# Nanobody design against a dUTPase-like protein

The target is a dUTPase-like domain-containing protein from the Terrabacteria group, and the sequence used may be just one domain of it.

Target sequence: MLIDYWLVGEGSQPPERHQGAALDLKARLPGKGWRLVWGFARIPTGVALRIPEDAVVRLTGRSGNFLRGILVHDGLIETEFNGQEVCALIYCPWPRLIRHGQRIAQMWALPIDRQAFRESASPPEGLPPAKNGFGSTGI

The binder is a 116-residue nanobody, numbered sequentially along its chain rather than by an antibody scheme.

Starting nanobody: EVQLVESGGGLVQAGGSLRLSCAASGSISNAELAGWYRQAPGKQRVVVASIIDDGSTSYSNSVKGRFTISRDNAKNTVYLQMNSLKPEDTAVYYCWLLFPNDAFYWGQGTQVTVSS

A model of the two together, with the target as the first chain:
Amino acid sequence: MLIDYWLVGEGSQPPERHQGAALDLKARLPGKGWRLVWGFARIPTGVALRIPEDAVVRLTGRSGNFLRGILVHDGLIETEFNGQEVCALIYCPWPRLIRHGQRIAQMWALPIDRQAFRESASPPEGLPPAKNGFGSTGI
Amino acid sequence: EVQLVESGGGLVQAGGSLRLSCAASGSISNAELAGWYRQAPGKQRVVVASIIDDGSTSYSNSVKGRFTISRDNAKNTVYLQMNSLKPEDTAVYYCWLLFPNDAFYWGQGTQVTVSS
């Protein structure tokens, strides 16, 4: 499967591949400037996608940013968002400076099975016996 | 370790001006970001002004055009000039600094009260 991407918005920049399957997304900020984030923010990335029906794109944080207090909401981007600018939803527990062009998140594609879940009318047989909950709260 | 001490708060009539100062106990020349936030009783903090190391600034919509942040690296001091003050500007004002090694400092605050 292939995911088409293109640049949208003023100051948009191509995502970068370092190694592996993921692409680093860059913050797209007004006037190529900067933004203080303390709490929740939506950060545009300047990238739009066309995702085929047999794939999703996962958006995740970068581990170095997590340790520095830039927490990225894990997202699944599906066909219903095709053509819309990808945004990173972040939380910063204390003030963090976000600059235009900063690598703020990464994205990667996964094949999907749209039929992976079914409701069962009754519990399957052969399950292990239910455990008493006291063992985890004791010592 | 950097300690921050705010000063310049007080009681002022609506339409008046105040200049807040934030004196740092050490050099601020390598601070990546300096700013002011305010908190009124029972309300969440609001960042009102920020300035980065290249001198560019950002303001909340509620204070844009009325407040001006500046820094004087020689005096290790951050300023907030507040003009055209309104009763809704009444709060404790805190300065803060962020350094490149993620060191984050803030002061004990200074009270600003704007009477109608």
């Amino acid at each position: 499967m292939l995911i088409d991407y293109w640049l949208v918005g003023e100051g948009s920049q191509p995502p970068e591949r370092h190694q592996g399957a993921a692409l680093d997304l860059k913050a797209r900020l007004p006037g190529k400037g900067w933004r203080l984030v303390w709490g929740f923010a939506r950060i545009p990335t300047g990238v739009a996608l066309r995702i085929p029906e047999d794939a999703v794109v996962r958006l995740t944080g970068r581990s170095g940013n997590f340790l520095r207090g830039i927490l990225v909401h894990d997202g699944l981007i599906e066909t219903e968002f095709n053509g819309q600018e990808v945004c990173a939803l972040i939380y910063c527990p204390w003030p963090r400076l976000i600059r235009h062009g900063q690598r703020i998140a990464q994205m990667w594609a996964l094949p999907i099975d749209r039929q992976a879940f079914r409701e069962s009318a009754s519990p399957p047989e052969g399950l292990p016996p239910a455990k008493n909950g006291f063992g985890s709260t004791g010592i | 370790e950097v300690q921050l001490v705010e000063s310049g708060g007080g009681l002022v009539q609506a339409g008046g001006s105040l200049r807040l100062s934030c004196a740092a106990s050490g050099s601020i020349s390598n601070a990546e970001l300096a700013g002011w936030y305010r908190q009124a009783p029972g309300k969440q903090r609001v960042v009102v002004a920020s300035i980065i190391d290249d001198g560019s600034t950002s303001y909340s919509n509620s204070v844009k055009g009325r407040f001006t942040i500046s820094r004087d690296n020689a005096k290790n001091t951050v300023y907030l000039q507040m003009n055209s003050l309104k009763p809704e500007d009444t709060a404790v004002y805190y300065c803060w600094l962020l350094f490149p090694n993620d060191a984050f400092y803030w002061g004990q605050g200074t009270q600003v009260t704007v009477s109608s």

The site on the target comprises strand residues W34, L36, R96, L97 and R99, loop residues K32, W38, G39, W94 and P95, and helix residue R68. Every structure and binding effect described here is computed, not measured.

Each trial applies one or more swaps to the template, the best design so far. The first template is the starting nanobody, which has no reliably modelled position on the target. Residues belong to the binder unless marked as the target's.

## Trial 1: E32→I

The predicted effect of E32→I on binding is null. The swap replaces a CDR1 acid with a branched hydrophobic side chain, but neither version settles into a dependable pose, so there are no contacts to compare. The template keeps E32.

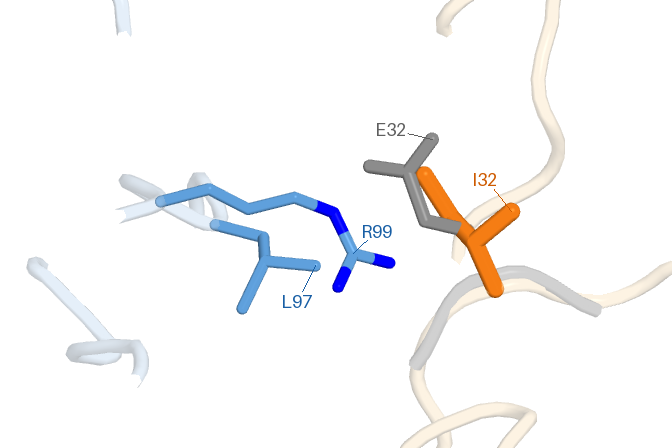
The E32→I swap near target L97 and R99, with the old side chain gray, the new one orange and target residues blue. Here and below, any dashes link polar atoms that lie close in one sampled model; the text goes by what most predictions agree on, which may be fewer bonds.

## Trial 2: D54→S + S58→D

The D54→S + S58→D variant is predicted to bind the target better. The pair shifts a negative charge along CDR2, and a credible pose emerges. D58 lies against target W34, while S54 makes no lasting contact. An acid may suit position 58 because the site is rich in basic residues, though the swaps are not tested separately. Both enter the template.

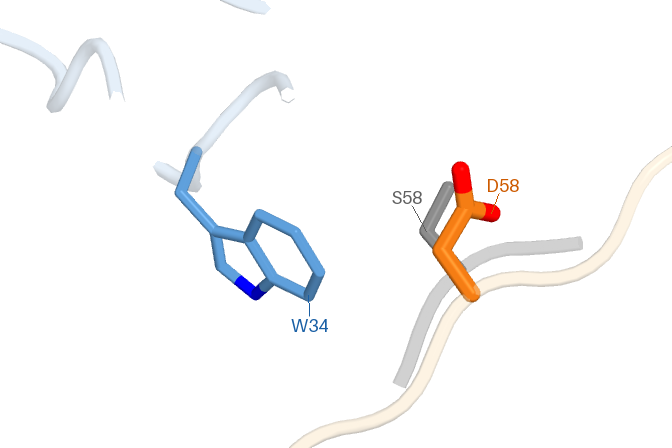
The S58→D swap beside target W34.

## Trial 3: L33→K + F104→L

With the template as the baseline, L33→K + F104→L sharply lowers predicted affinity. In the template, CDR1's L33 rests on target L36 and L97, and CDR3's F104 on target W94 and P95. The variant has no dependable pose. Placing a lysine against two leucines, on an already basic surface, is a plausible cause, but the lost aromatic ring could also contribute. Neither swap is kept.

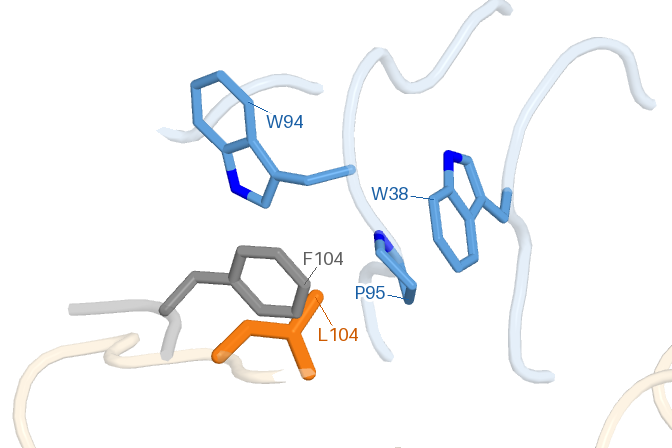
The F104→L swap with target W38, W94 and P95.

## Trial 4: F104→V

Relative to the template, F104→V seems to favor complex formation in the model. Valine only grazes target W94, P95 and R96, and L33 loses its packing against target L36. However, framework W106 now packs against target W38 and P95. The smaller side chain may let the neighboring tryptophan reach this nonpolar surface. V104 is carried forward.

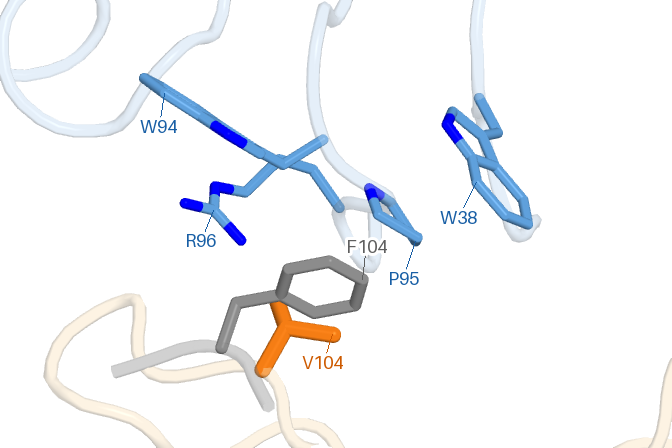
The F104→V swap with target W38, W94, P95 and R96.

## Trial 5: S50→L

S50→L appears strongly detrimental to predicted binding. The small CDR2 serine sits against target W34, and with leucine there the complex can no longer be placed with confidence. No contacts remain to explain why, so the result speaks only for leucine in this template. S50 stays.

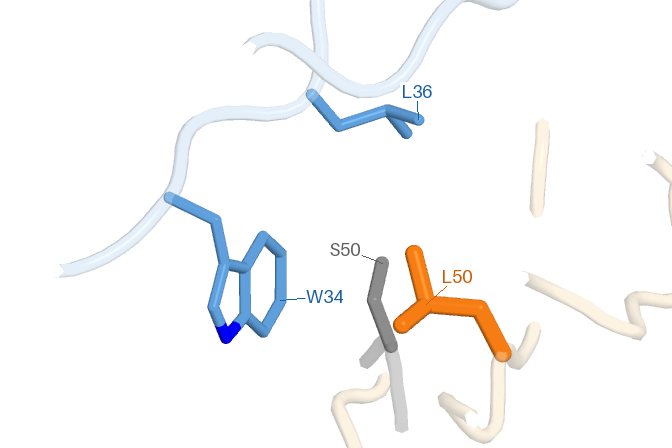
The S50→L swap near target W34 and L36.

## Trial 6: N30→D + A31→V + L33→A

For N30→D + A31→V + L33→A, the computed verdict is a gain. L33 had only been brushing target W34, L36 and L97, and none of the three new CDR1 residues holds a steady contact. The additions come elsewhere: E32 packs against target L97, and V104 against target P95. The loops may be settling closer to the target, though no single swap can take the credit. All three join the template.

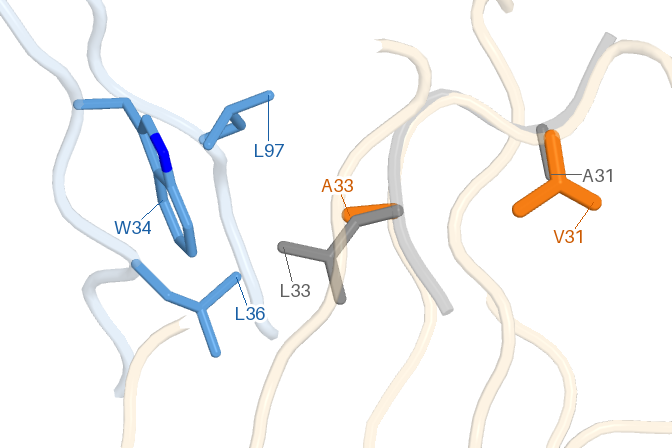
The L33→A and A31→V swaps with target W34, L36 and L97.

## Trial 7: T57→E + A103→S

T57→E + A103→S has essentially no predicted effect on binding. Position 57 in CDR2 skims target W34 as either residue, and position 103 in CDR3 has no stable contact before or after. The added acid finds no partner, which suggests that negative charge needs the right placement to help. The template is unchanged.

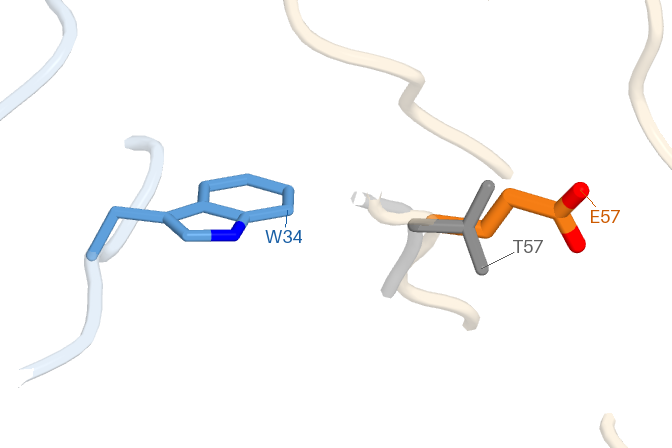
The T57→E swap near target W34.

## Trial 8: A34→M + P100→Y

The A34→M + P100→Y variant is expected to bind about as well as the template. Both side chains grow, in CDR1 and CDR3 respectively, yet neither position engages the target in either form. W106 loses its packing against target P95 at no evident net cost. The pair is not adopted here.

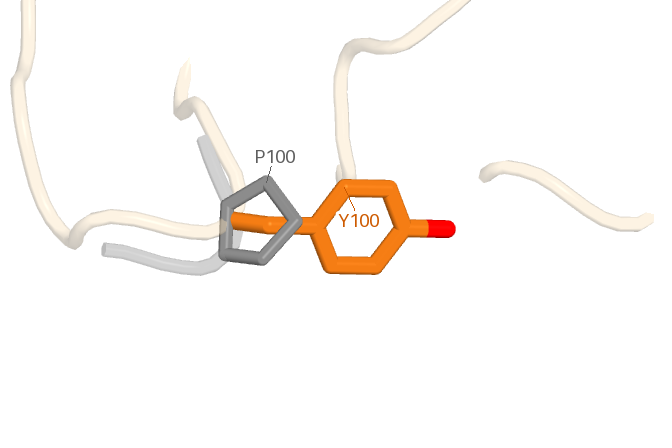
The P100→Y swap, with no target residue close enough to be drawn.

## Trial 9: S50→W + L98→V

Measured against the template's prediction, S50→W + L98→V greatly lowers computed affinity. W50 reaches target L36 as well as W34, and W106 picks up target W94. But where CDR3's L98 lay against target R96, the shorter valine makes only glancing contact with target P95 and R96.

The variant also loses the S56 hydrogen bond to target W34, the D102 salt bridge to target R68, and V104's packing against target P95. The new nonpolar contacts apparently cannot offset a loosened CDR3, although either swap could be responsible. Both are dropped.

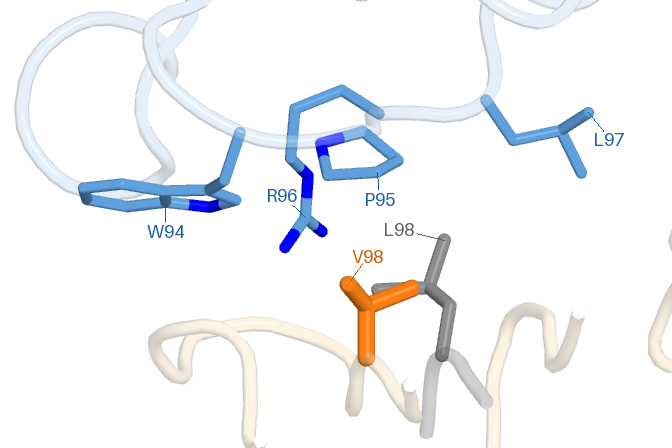
The L98→V swap with target W94, P95, R96 and L97.

## Trial 10: D58→N

In the model, D58→N seems to disfavor complex formation. Asparagine keeps the packing against target W34 and even adds a hydrogen bond to that residue's backbone, so the contacts alone do not explain the decline. Because the two side chains are nearly the same shape, the likely inference is that negative charge matters here, perhaps through attraction to target K32. D58 stays.

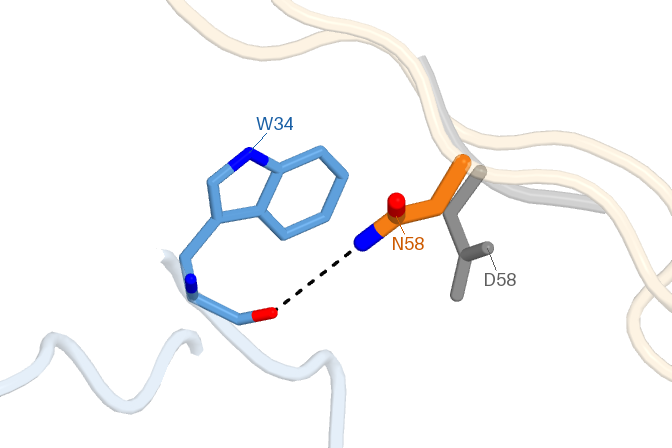
The D58→N swap beside target W34.

## Trial 11: S50→L + P100→Y + A103→S

S50→L + P100→Y + A103→S appears inconsequential for predicted binding. L50 spans target W34 and L36, where serine reached only the former, but the S56 hydrogen bond to target W34 disappears, and the two changes may cancel. Y100 and S103 stay clear of the interface.

Leucine is tolerated here, unlike in trial 5, so its effect seems to depend on the surrounding sequence, which now includes the revised CDR1. The template remains as it was.

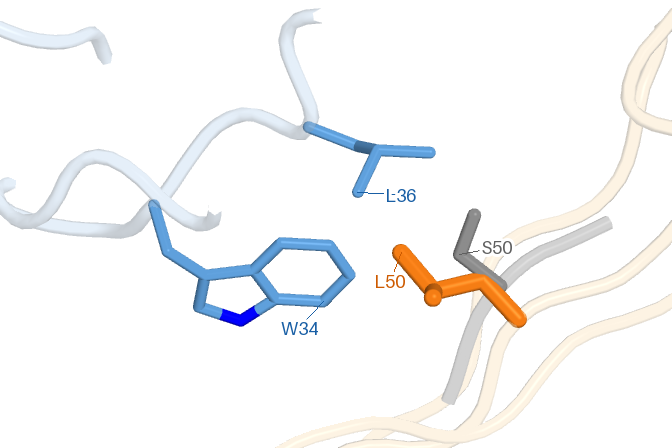
The S50→L swap with target W34 and L36.

## Trial 12: A34→M + S50→L + S56→E + P100→Y

For A34→M + S50→L + S56→E + P100→Y, the computed verdict is a gain. L50 again covers target W34 and L36. This time the hydrogen bond from CDR2 position 56 survives, as E56 both bonds to target W34 and packs against it. D58 also forms a salt bridge with target K32, while M34 and Y100 make no steady contact.

The longer glutamate may preserve a bond that serine loses when position 50 is bulky. That fits trials 9 and 11, but S56→E is never tested alone. All four swaps enter the template.

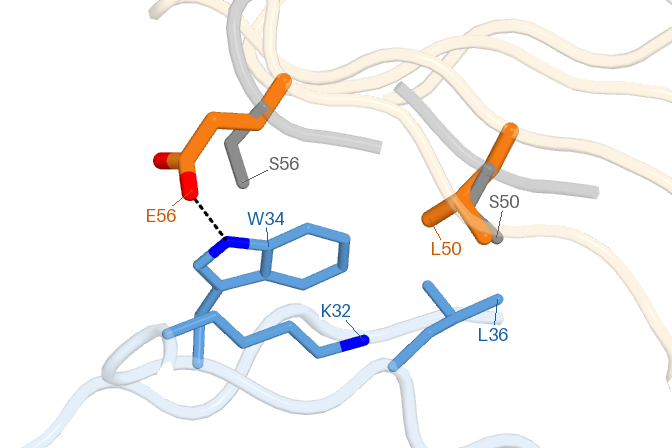
The S50→L and S56→E swaps with target K32, W34 and L36.

## Trial 13: E32→D + E56→H + D102→N

The predicted effect of E32→D + E56→H + D102→N is strongly unfavorable. D32 retains the salt bridge to target R99 but no longer packs against target L97. H56 loses the hydrogen bond to target W34 and hardly reaches the ring. In CDR3, N102 still contacts target R68 and hydrogen-bonds to target R96, but cannot form the salt bridge that D102 makes with target R68.

The bridge from D58 to target K32 goes too. New packing of A33 against target L97 and V104 against target W94 does not compensate. Removing two negative charges from a basic site probably contributes, though the swaps cannot be separated. None is kept.

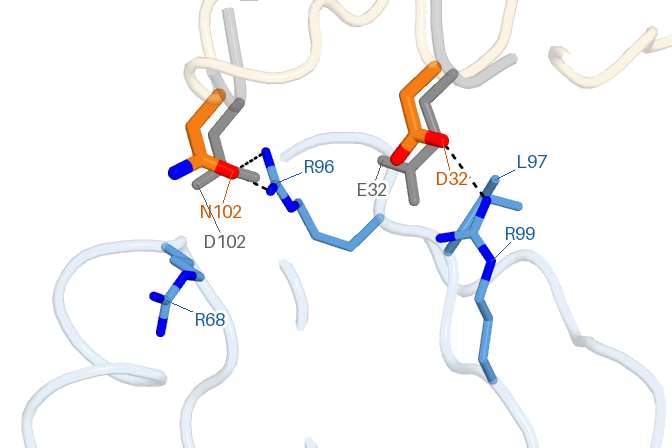
The D102→N and E32→D swaps with target R68, R96, L97 and R99.

## Trial 14: I52→L + E56→V + W96→F

The I52→L + E56→V + W96→F variant is predicted to bind much worse. Two swaps keep their partners: CDR2's position 52 still lies against target W34 and L97, and CDR3's position 96 against target L36 and P95. V56 packs against target W34 but cannot hydrogen-bond to it, and D53 loses its salt bridge to target R99.

The missing polar contacts are a plausible cause, although altered branching at 52 or the smaller ring at 96 may also spoil the fit. The template stands.

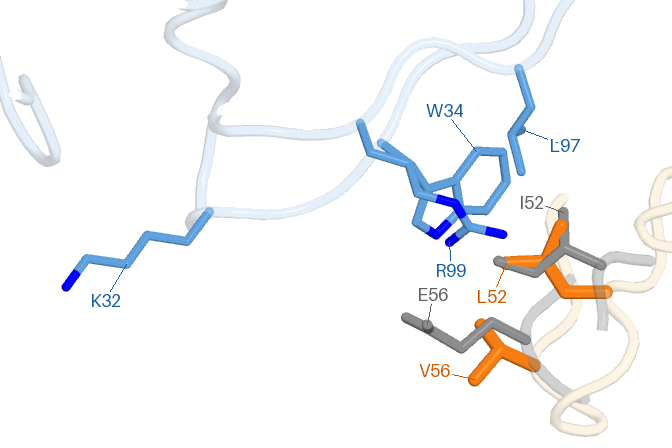
The I52→L and E56→V swaps with target K32, W34, L97 and R99.

## Trial 15: D58→R + L98→R + V104→P

With the template as the baseline, D58→R + L98→R + V104→P steeply lowers predicted affinity. In the template, D58 pairs with target K32 and touches target W34, L98 lies along target R96, and V104 meets target P95. The variant has no reliable pose. Both arginines replace residues that faced positive side chains, so repulsion is a reasonable inference, and proline may also distort CDR3. All three are discarded.

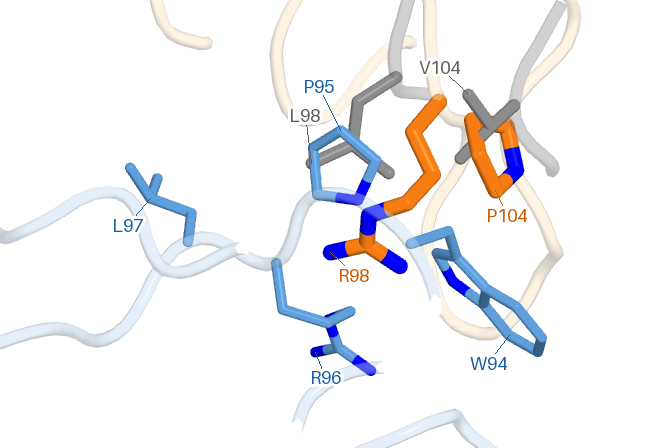
The L98→R and V104→P swaps with target W94, P95, R96 and L97.

## The resulting design

The best design overall comes from trial 12. It has a confidently modelled interface and is predicted to bind far better than the starting nanobody. It carries N30→D + A31→V + L33→A + A34→M + S50→L + D54→S + S56→E + S58→D + P100→Y + F104→V.

Final nanobody: EVQLVESGGGLVQAGGSLRLSCAASGSISDVEAMGWYRQAPGKQRVVVALIIDSGETDYSNSVKGRFTISRDNAKNTVYLQMNSLKPEDTAVYYCWLLFYNDAVYWGQGTQVTVSS

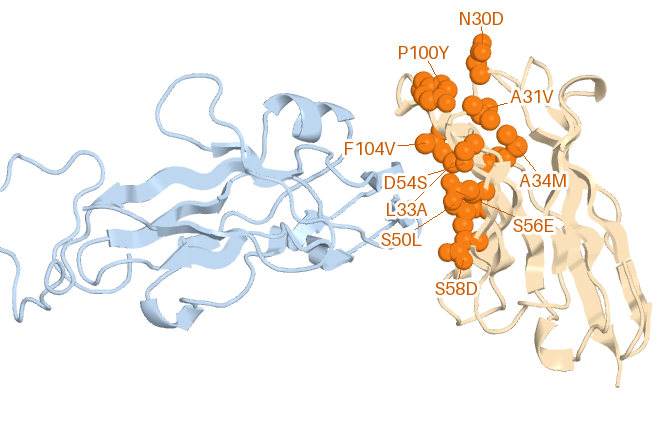
The whole final complex, with the target pale blue, the binder pale orange and side chains that differ from the start as orange spheres.

## What this target wants

The predictions favor nonpolar cover for the target's tryptophans, leucines and proline. L50 and I52 cover target W34, L36 and L97, while W96 spans target L36 and P95, and L98 lies along target R96. Framework Y37, R45, V47 and W106 gather around target W38. At 104, valine is preferred to phenylalanine, apparently leaving room for W106.

They also favor acids placed to meet specific partners: E32 and D53 for target R99, D58 for target K32, D102 for target R68, and E56 to hydrogen-bond with target W34. D58 has the clearest support, from a single swap. The others rest on modelled contacts and combined swaps.

The predictions argue against neutralizing those acids, adding positive charge at 33, 58 or 98, or shortening L98, though most of these changes are tested only in combination. Bulk at 50 is conditional, giving a predicted gain only in the design that also has E56. Positions 57, 100 and 103 tolerate the swaps tried but offer little direct contact.